Designing a Two-Helix Binder for an Arginine-Rich Face of tRNA Adenosine Deaminase

The target is a bacterial tRNA-specific adenosine deaminase, an enzyme that converts adenosine to inosine in transfer RNA. The binder is a 66-residue minibinder that meets it with two helices. Everything below, structures and outcomes alike, comes from computer prediction judged at the interface; nothing here has been measured in a laboratory.

Target sequence: MNQHEDYMRLALELAAEARSAGEVPVGALLTLDGRIVGRGRNRSVGDVDPTAHAEVVALRDAARNIGNYRLVGSTMYCTVEPCLMCLGAMIHARVQTVVFGAHDPKAGGTSKLEALREAGTQFNHRFVVIGGVLSEPASEMLVDFFRERREEAEPAACAVHRGA

Starting binder sequence: SIEEARERERKQLREEIADHSSEMAGSGRAYEELKDKDPEMAQQYKAAYDDAAEFKAELEERLAGL

Structure prediction before any mutation:
Amino acid sequence: MNQHEDYMRLALELAAEARSAGEVPVGALLTLDGRIVGRGRNRSVGDVDPTAHAEVVALRDAARNIGNYRLVGSTMYCTVEPCLMCLGAMIHARVQTVVFGAHDPKAGGTSKLEALREAGTQFNHRFVVIGGVLSEPASEMLVDFFRERREEAEPAACAVHRGA
Amino acid sequence: SIEEARERERKQLREEIADHSSEMAGSGRAYEELKDKDPEMAQQYKAAYDDAAEFKAELEERLAGL
Repeated sequence: MNQHEDYMRLALELAAEARSAGEVPVGALLTLDGRIVGRGRNRSVGDVDPTAHAEVVALRDAARNIGNYRLVGSTMYCTVEPCLMCLGAMIHARVQTVVFGAHDPKAGGTSKLEALREAGTQFNHRFVVIGGVLSEPASEMLVDFFRERREEAEPAACAVHRGA
Repeated sequence: SIEEARERERKQLREEIADHSSEMAGSGRAYEELKDKDPEMAQQYKAAYDDAAEFKAELEERLAGL
């Protein structure tokens, strides 16, 4: 069984938790030396925090658990392609490998970051990117979530979730 | 003071150099693990190794000038 798929399956469980909490269903986890060191799910609505993406939550969890904000050699697993903000956070954390599930053509940052590098922009850290791991189940969860939100006619995307 | 500022800069440079050394060790291990199994992926880790080595060399030159 593919180890990346195993960890992505666990990240999908975190995504399902986010969905149950009324959040966009994105889950993330970090591994280091074959162990899970951090976990996160999207919390932007519940925490009223535009930066509370699954990846940032997982990075904060891992840094606290390890006692160091530099997570050299770690692998990030995220169910959806990380945005530029989250990729920037991973540069600061020195994440070695980024594994993601579903591509995000609008908000996804991996092709944007690569385009900056190709244009000559220098970053002081480079990670390897592997996309498409369990992409179909990750995509299905997102599609189902946004379909349900359109049918519920929720207010602006920043609105506090008020469901019981 | 000027000397206190220089010492802070030296300390920061040493920390950054150590970070790049650790990055090289991790990417180098990944390269060695993959080079016969998945050469295309191994080359991505080689590129990460090479980038870290270049930054490290630049920082070492800066440190030597302090």

The site poses a mixed chemical problem. The target's loops present three positively charged residues, Arg70, Arg94 and Arg126, along with the polar residues Gln96, Asn124 and His125. Among them lie nonpolar patches: Val72 and Phe123 in loops, Val128 and Ile130 in strands, with Thr97 in a strand beside them. A binder needs negative charge for the arginines, nonpolar surface for the patches, and hydrogen-bonding partners for the polar groups between.

The starting binder makes an attempt at each. From helix 1, its Asp19 forms a salt bridge with the target's Arg70, Ser22 rests on Val72, and Glu23 engages Arg94 and His125. From helix 2, Met41 covers Ile130, Gln44 covers Val128, and Tyr45 sits against Gln96 and Val128 while hydrogen bonding to Thr97. Ala47, Ala48 and Asp51 gather around Arg126, with Asp51 forming a salt bridge, and Phe55 lies on Phe123 and Asn124. This design is the first baseline. Each variant is compared with the baseline of its moment and replaces it only if predicted to be better.

1. The swap is Met41Leu, in helix 2 of the binder. Should it be adopted, the target is predicted to be held more tightly. Both the old methionine and the new leucine pack against the target's Ile130, so the list of contacts does not change. Leucine is a compact, branched, nonpolar side chain, and it may simply suit this nonpolar neighbor better. The baseline now carries Leu41.

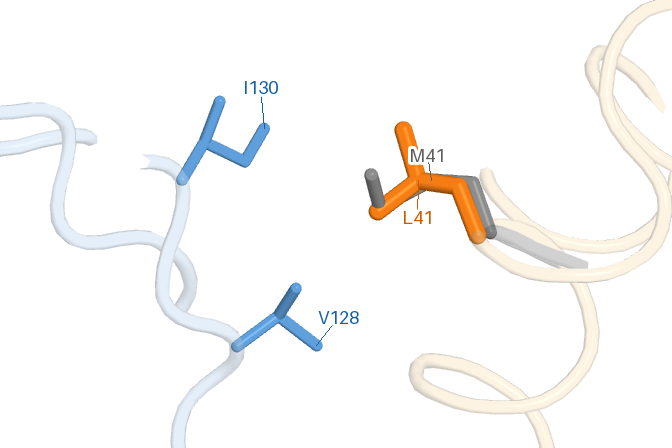
Met41Leu near the target's Val128 and Ile130, with the old side chain in gray, the new one in orange and the target's residues in blue. In every panel, a dashed line is a polar contact in that particular model; the discussion ignores those that don't recur across predictions.

2. The swap is Tyr45His, also in helix 2. Its predicted effect on binding, judged against the baseline, is a reduction. Tyr45 packs on the target's Gln96 and Val128 and hydrogen bonds to Thr97; His45 keeps only the packing on Val128. Elsewhere, the binder's Gln44 gains a hydrogen bond to the backbone of Val129, while the backbone of the binder's Gly26 loses one to Gln96. Histidine is aromatic but smaller than tyrosine, which probably explains some of the lost contact. Tyr45 stays.

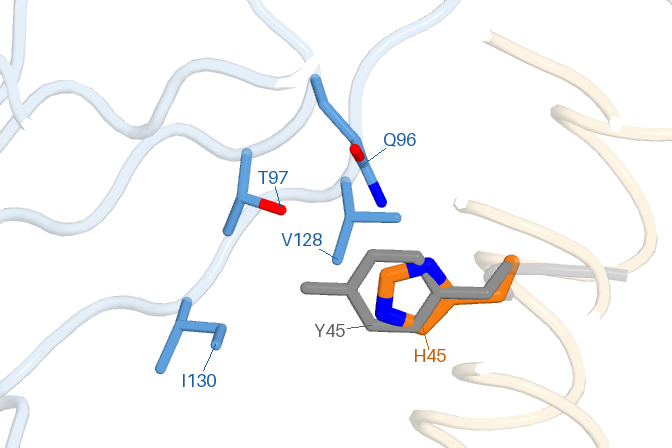
Tyr45His beside the target's Gln96, Thr97, Val128 and Ile130.

3. The swap is Ala30Arg, toward the end of helix 1. Put it in, and the binder is predicted to bind just about as well as the baseline. Ala30 has no steady contact with the target, whereas Arg30 hydrogen bonds to the target's Gln96. At the same time, the binder's Asp19 loses its packing on Val72. A gain in one place and a loss in another may roughly cancel. The baseline keeps Ala30.

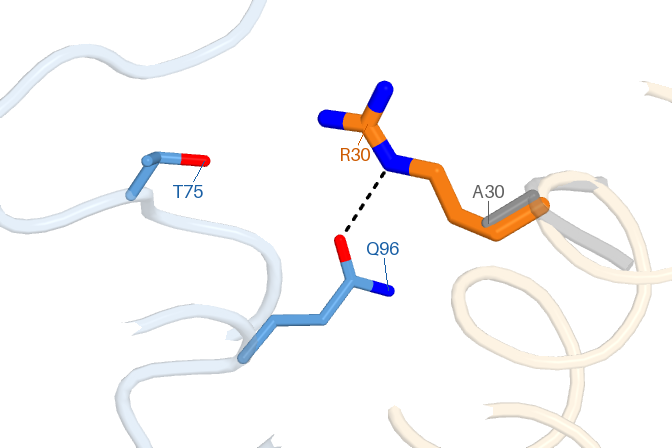
Ala30Arg beside the target's Thr75 and Gln96.

4. The swap is Asp51Ile, in helix 2. Should it be adopted, the target is predicted to be held much more weakly. Asp51 both packs on the target's Arg126 and forms a salt bridge with it. Ile51 still packs there, but it has no charge to offer. The likely lesson is that touching this arginine is not enough, and that its positive charge wants a negative partner. Asp51 stays.

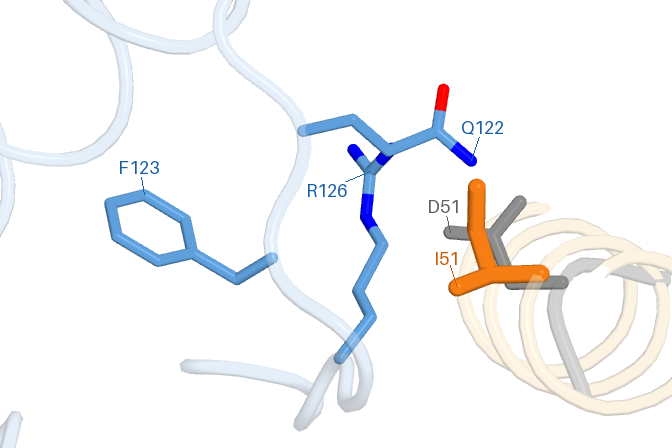
Asp51Ile beside the target's Gln122, Phe123 and Arg126.

5. Three swaps come together: Ala30Val in helix 1, with Tyr45Ile and Ala47Ile in helix 2. Their combined effect on binding, judged against the baseline, is predicted to be a large reduction. Before the change, Ala30 makes no steady contact, Tyr45 holds the target's Gln96, Thr97 and Val128, and Ala47 packs on Arg126. Afterward the model cannot settle on a reliable placement for the binder, so no new contacts can be read. Isoleucine cannot replace tyrosine's aromatic ring or its hydroxyl, which may matter, but the set does not show which swap does the damage. The baseline is unchanged.

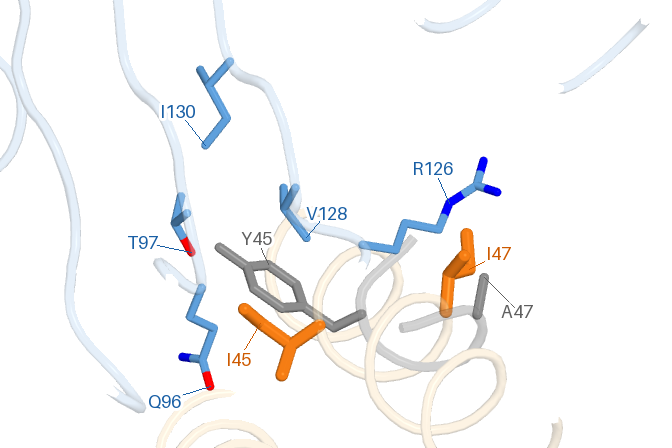
Tyr45Ile and Ala47Ile beside the target's Gln96, Thr97, Arg126, Val128 and Ile130.

6. The swap is Phe55Arg, further along helix 2. With it, the binder is predicted to end up weaker than the baseline. Phe55 packs on the target's Phe123 and Asn124. Arg55 gives up both and hydrogen bonds to Gln122 instead. A charged side chain is a poor substitute for an aromatic one beside a phenylalanine, and the new hydrogen bond apparently does not make up the difference. Phe55 stays.

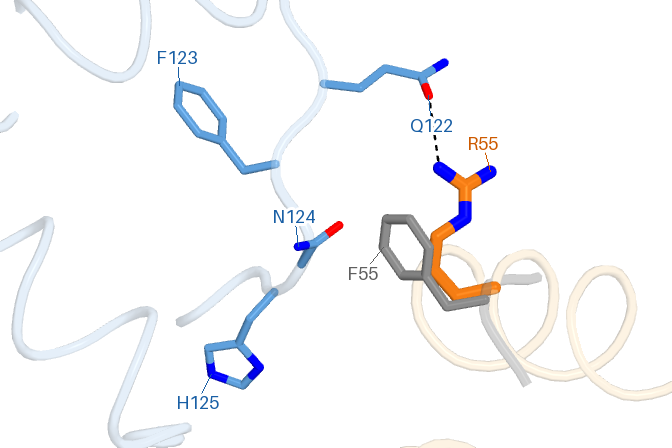
Phe55Arg beside the target's Gln122, Phe123, Asn124 and His125.

7. The swap is Glu23Asp, in the middle of helix 1. Should it be adopted, the target is predicted to be held about equally tightly. In the current baseline, Glu23 hydrogen bonds to the target's His125 and packs on it. The shorter Asp23 makes only glancing contact with Val72, Gln96, His125 and Arg126. Since aspartate keeps the negative charge on a face rich in arginine, that charge may be what preserves binding. The baseline keeps Glu23.

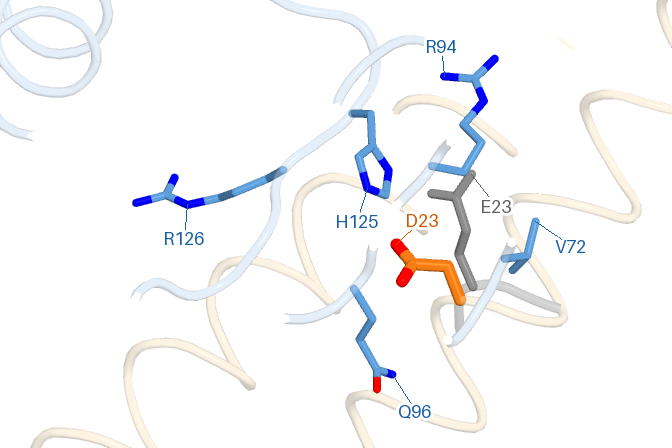
Glu23Asp beside the target's Val72, Arg94, Gln96, His125 and Arg126.

8. The swap is Tyr45Leu, back in helix 2. Its effect on binding, judged against the baseline, is predicted to be a large reduction. Tyr45 brings its packing on the target's Gln96 and Val128 and its hydrogen bond to Thr97; with Leu45, the model finds no dependable placement. Leucine is nonpolar but has neither an aromatic ring nor a hydroxyl, so greasiness alone seems insufficient here. This single swap shows that losing the tyrosine can be very costly by itself. Tyr45 stays.

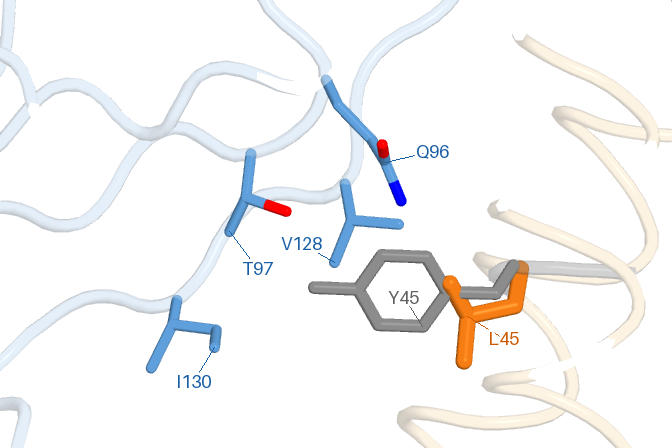
Tyr45Leu beside the target's Gln96, Thr97, Val128 and Ile130.

9. Three swaps come together: Ala30Phe in helix 1, with Leu41Phe and Asp51Lys in helix 2. Put them in, and the binder is predicted to be far weaker than the baseline. The baseline's Leu41 packs on the target's Ile130 and its Asp51 pairs with Arg126, while Ala30 has no steady contact. The new arrangement cannot be modelled with confidence. Lysine at 51 would set positive charge against positive charge, a plausible contributor, but the shares of the three swaps cannot be separated. None is kept.

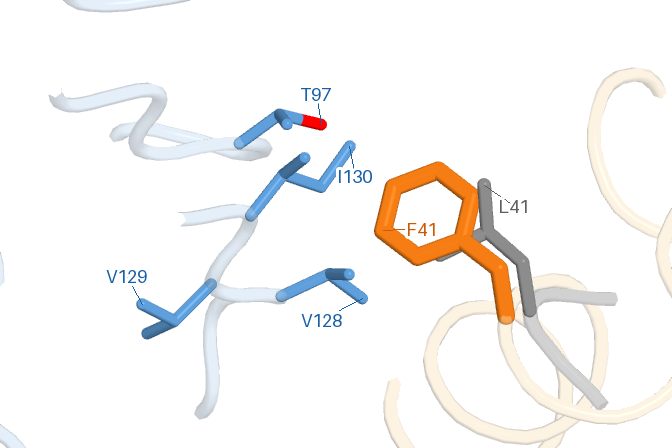
Leu41Phe laid onto the earlier design's pose, beside the target's Thr97, Val128, Val129 and Ile130.

10. The swap is Ser27Asn, in helix 1. Should it be adopted, the target is predicted to be held more tightly. Ser27 only grazes the target's Gln96, whereas Asn27 hydrogen bonds to it. The binder's Asp19 loses its packing on Val72 in the process. Asparagine is larger than serine and carries a polar amide, so it is a sensible partner for a glutamine. The baseline now carries Leu41 and Asn27.

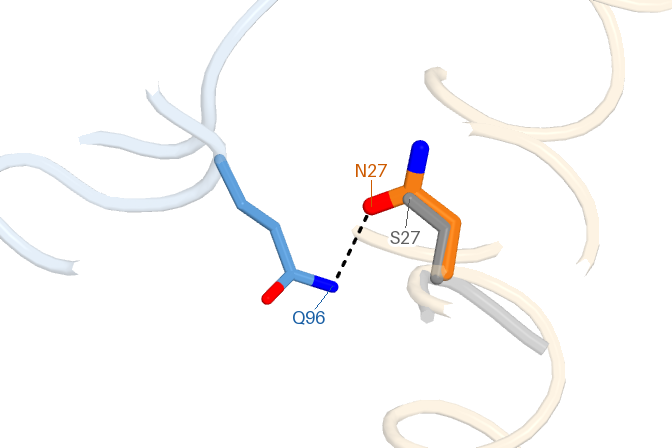
Ser27Asn beside the target's Gln96.

11. The swap is Ala30Thr, in helix 1. Its effect on binding, judged against the new baseline, is predicted to be neutral. Ala30 now brushes the target's Gln96, and Thr30 hydrogen bonds to it. Two other hydrogen bonds to that same glutamine disappear, one from the backbone of the binder's Gly26 and one from Asn27. The swap seems to exchange partners for Gln96 rather than add to them. Ala30 stays.

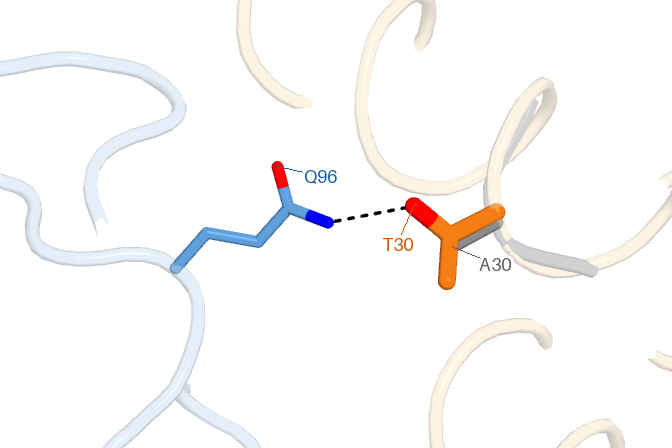
Ala30Thr beside the target's Gln96.

12. Three swaps come together: Ser22Phe and Glu23Trp in helix 1, with Ala48Gln in helix 2. With all three, the binder is predicted to end up far weaker than the baseline. Beforehand, Ser22 lightly touches the target's Val72, Glu23 forms a salt bridge with Arg94 and a hydrogen bond to His125, and Ala48 packs on Arg126. Afterward no trustworthy placement emerges. Tryptophan removes the negative charge at 23, and two of the new side chains are bulky aromatics; either could contribute, but the set leaves this open. The baseline is unchanged.

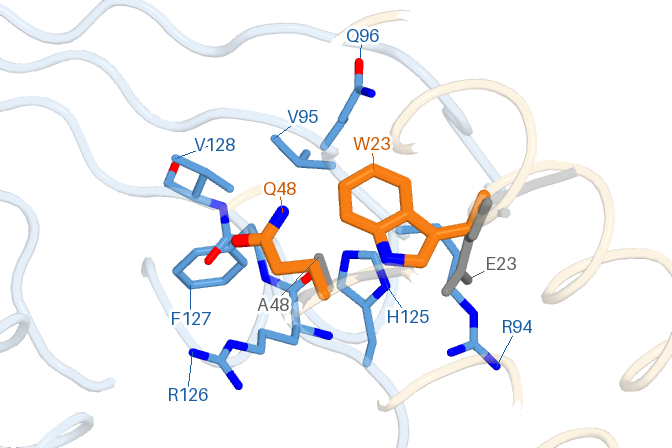
Glu23Trp and Ala48Gln laid onto the earlier design's pose, beside the target's Arg94, Val95, Gln96, His125, Arg126, Phe127 and Val128.

13. The swap is Gln44Asn, in helix 2. Should it be adopted, the target is predicted to be held more weakly. Both the old glutamine and the new asparagine pack on the target's Val128, so the contacts do not explain the loss. Asparagine is shorter, and may cover the valine less fully. Gln44 stays.

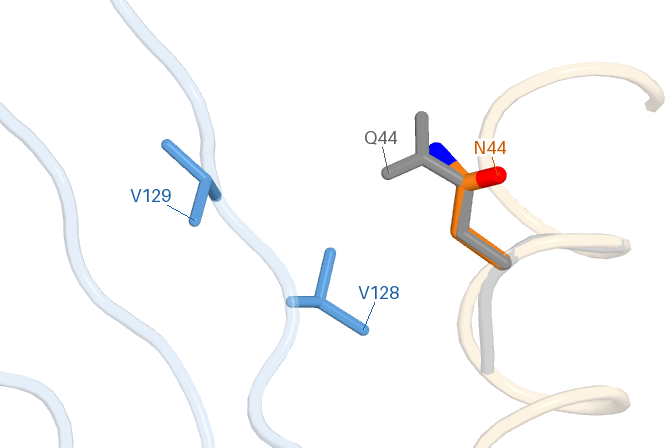
Gln44Asn beside the target's Val128 and Val129.

14. Three swaps come together: Asp19Glu and His20Lys in helix 1, with Gln44Asn in helix 2. Their combined effect on binding, judged against the baseline, is predicted to be an improvement. Asp19 forms a salt bridge with the target's Arg70 alone; the longer Glu19 packs on and forms salt bridges with both Arg70 and Arg94. His20 only grazes Arg94 and Asn124, while Lys20 hydrogen bonds to the backbone of Asn124, though its positive charge lies close to Arg94. Asn44 still packs on Val128. Because Gln44Asn alone is predicted to weaken this same baseline, the gain probably comes from the helix 1 pair, but nothing separates Glu19 from Lys20. All three swaps join the baseline.

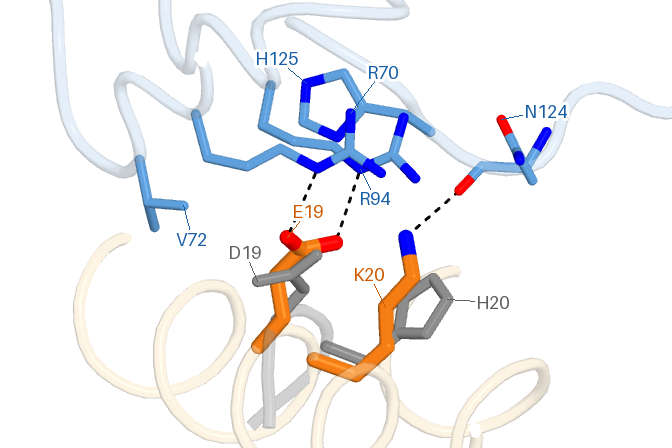
Asp19Glu and His20Lys beside the target's Arg70, Val72, Arg94, Asn124 and His125.

15. Three swaps come together: Glu19Lys in helix 1, with Leu41Met and Asp51Ala in helix 2. Put them in, and the binder is predicted to be far weaker than the baseline. Glu19 bridges the target's Arg70 and Arg94, Leu41 packs on Ile130, and Asp51 pairs with Arg126. With the swaps, the binder's position can no longer be predicted reliably. Two negative charges facing arginines are gone, one of them reversed, which is a likely source of trouble, although the individual costs remain unknown. None is kept.

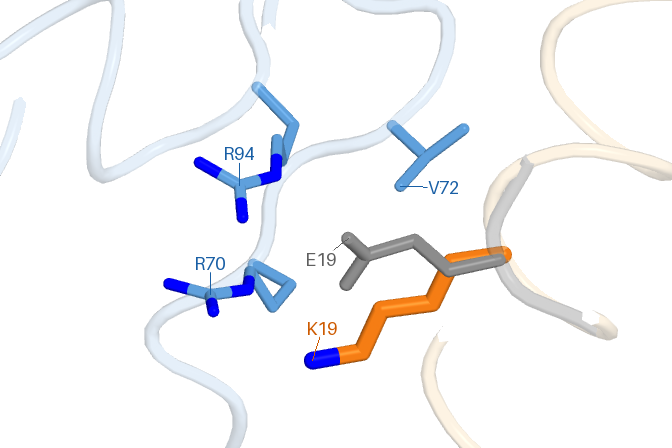
Glu19Lys laid onto the earlier design's pose, beside the target's Arg70, Val72 and Arg94.

16. The swap is Ala47Gln, in helix 2. Should it be adopted, the target is predicted to be held about equally tightly. Ala47 only brushes the target's Arg126, and the larger Gln47 packs on it. Meanwhile, the binder's Phe55 loses its packing on Phe123. The new contact and the lost one may offset each other. The baseline keeps Ala47.

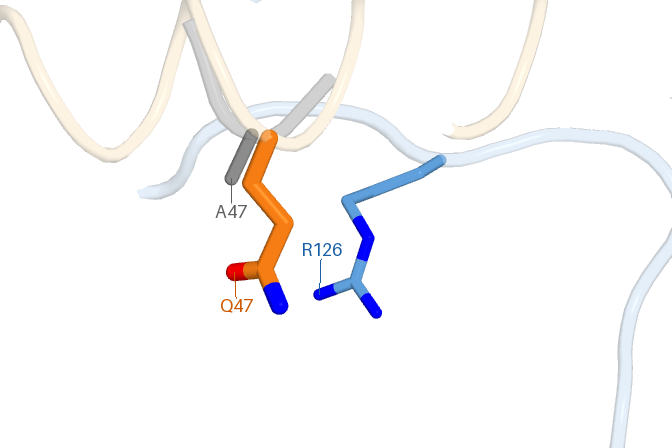
Ala47Gln beside the target's Arg126.

The best design overall is therefore the baseline set by variant 14. It differs from the starting binder by Asp19Glu, His20Lys, Ser27Asn, Met41Leu and Gln44Asn, and it is predicted to be far better than that start, with a confidently modelled interface.

Best binder sequence: SIEEARERERKQLREEIAEKSSEMAGNGRAYEELKDKDPELAQNYKAAYDDAAEFKAELEERLAGL

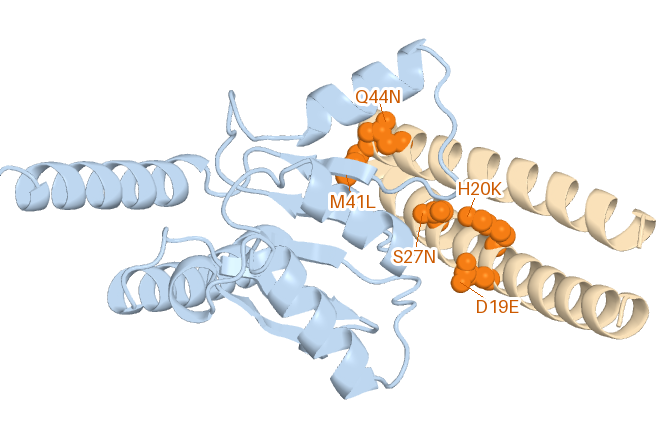
The whole complex, with the target in pale blue, the binder in pale orange and the side chains that differ from the start as orange spheres.

What does this target want from a binder? Above all, the predictions favor negative charge facing its arginines. An acid at binder position 51 answers the target's Arg126: isoleucine alone is very costly there, and lysine and alanine appear only in combinations that fail badly. Glutamate at 19 reaches both Arg70 and Arg94, though its benefit was seen only alongside Lys20 and Asn44. At 23, glutamate and aspartate are predicted to serve about equally well.

Position 45 favors tyrosine, which combines an aromatic ring with a hydroxyl against Gln96, Thr97 and Val128. Histidine is worse and leucine far worse. Position 55 favors phenylalanine over arginine beside Phe123, and position 41 favors leucine over methionine against Ile130. Asparagine at 27 gives Gln96 a useful polar partner.

Other positions call for restraint. Arginine or threonine at 30 and glutamine at 47 form new contacts without a predicted gain, which is a reminder that a contact added in one place can cost another elsewhere. Position 44 is unsettled: the best design carries asparagine, yet glutamine did better in the one direct comparison, and restoring it in the best design is untested.

The predictions therefore advise against removing the acid at 51 or putting a purely aliphatic side chain at 45. They also urge caution with bulky aromatics at 22, 23, 30 and 41 and with lysine at 19, since these appear only in failed combinations where the blame cannot be assigned.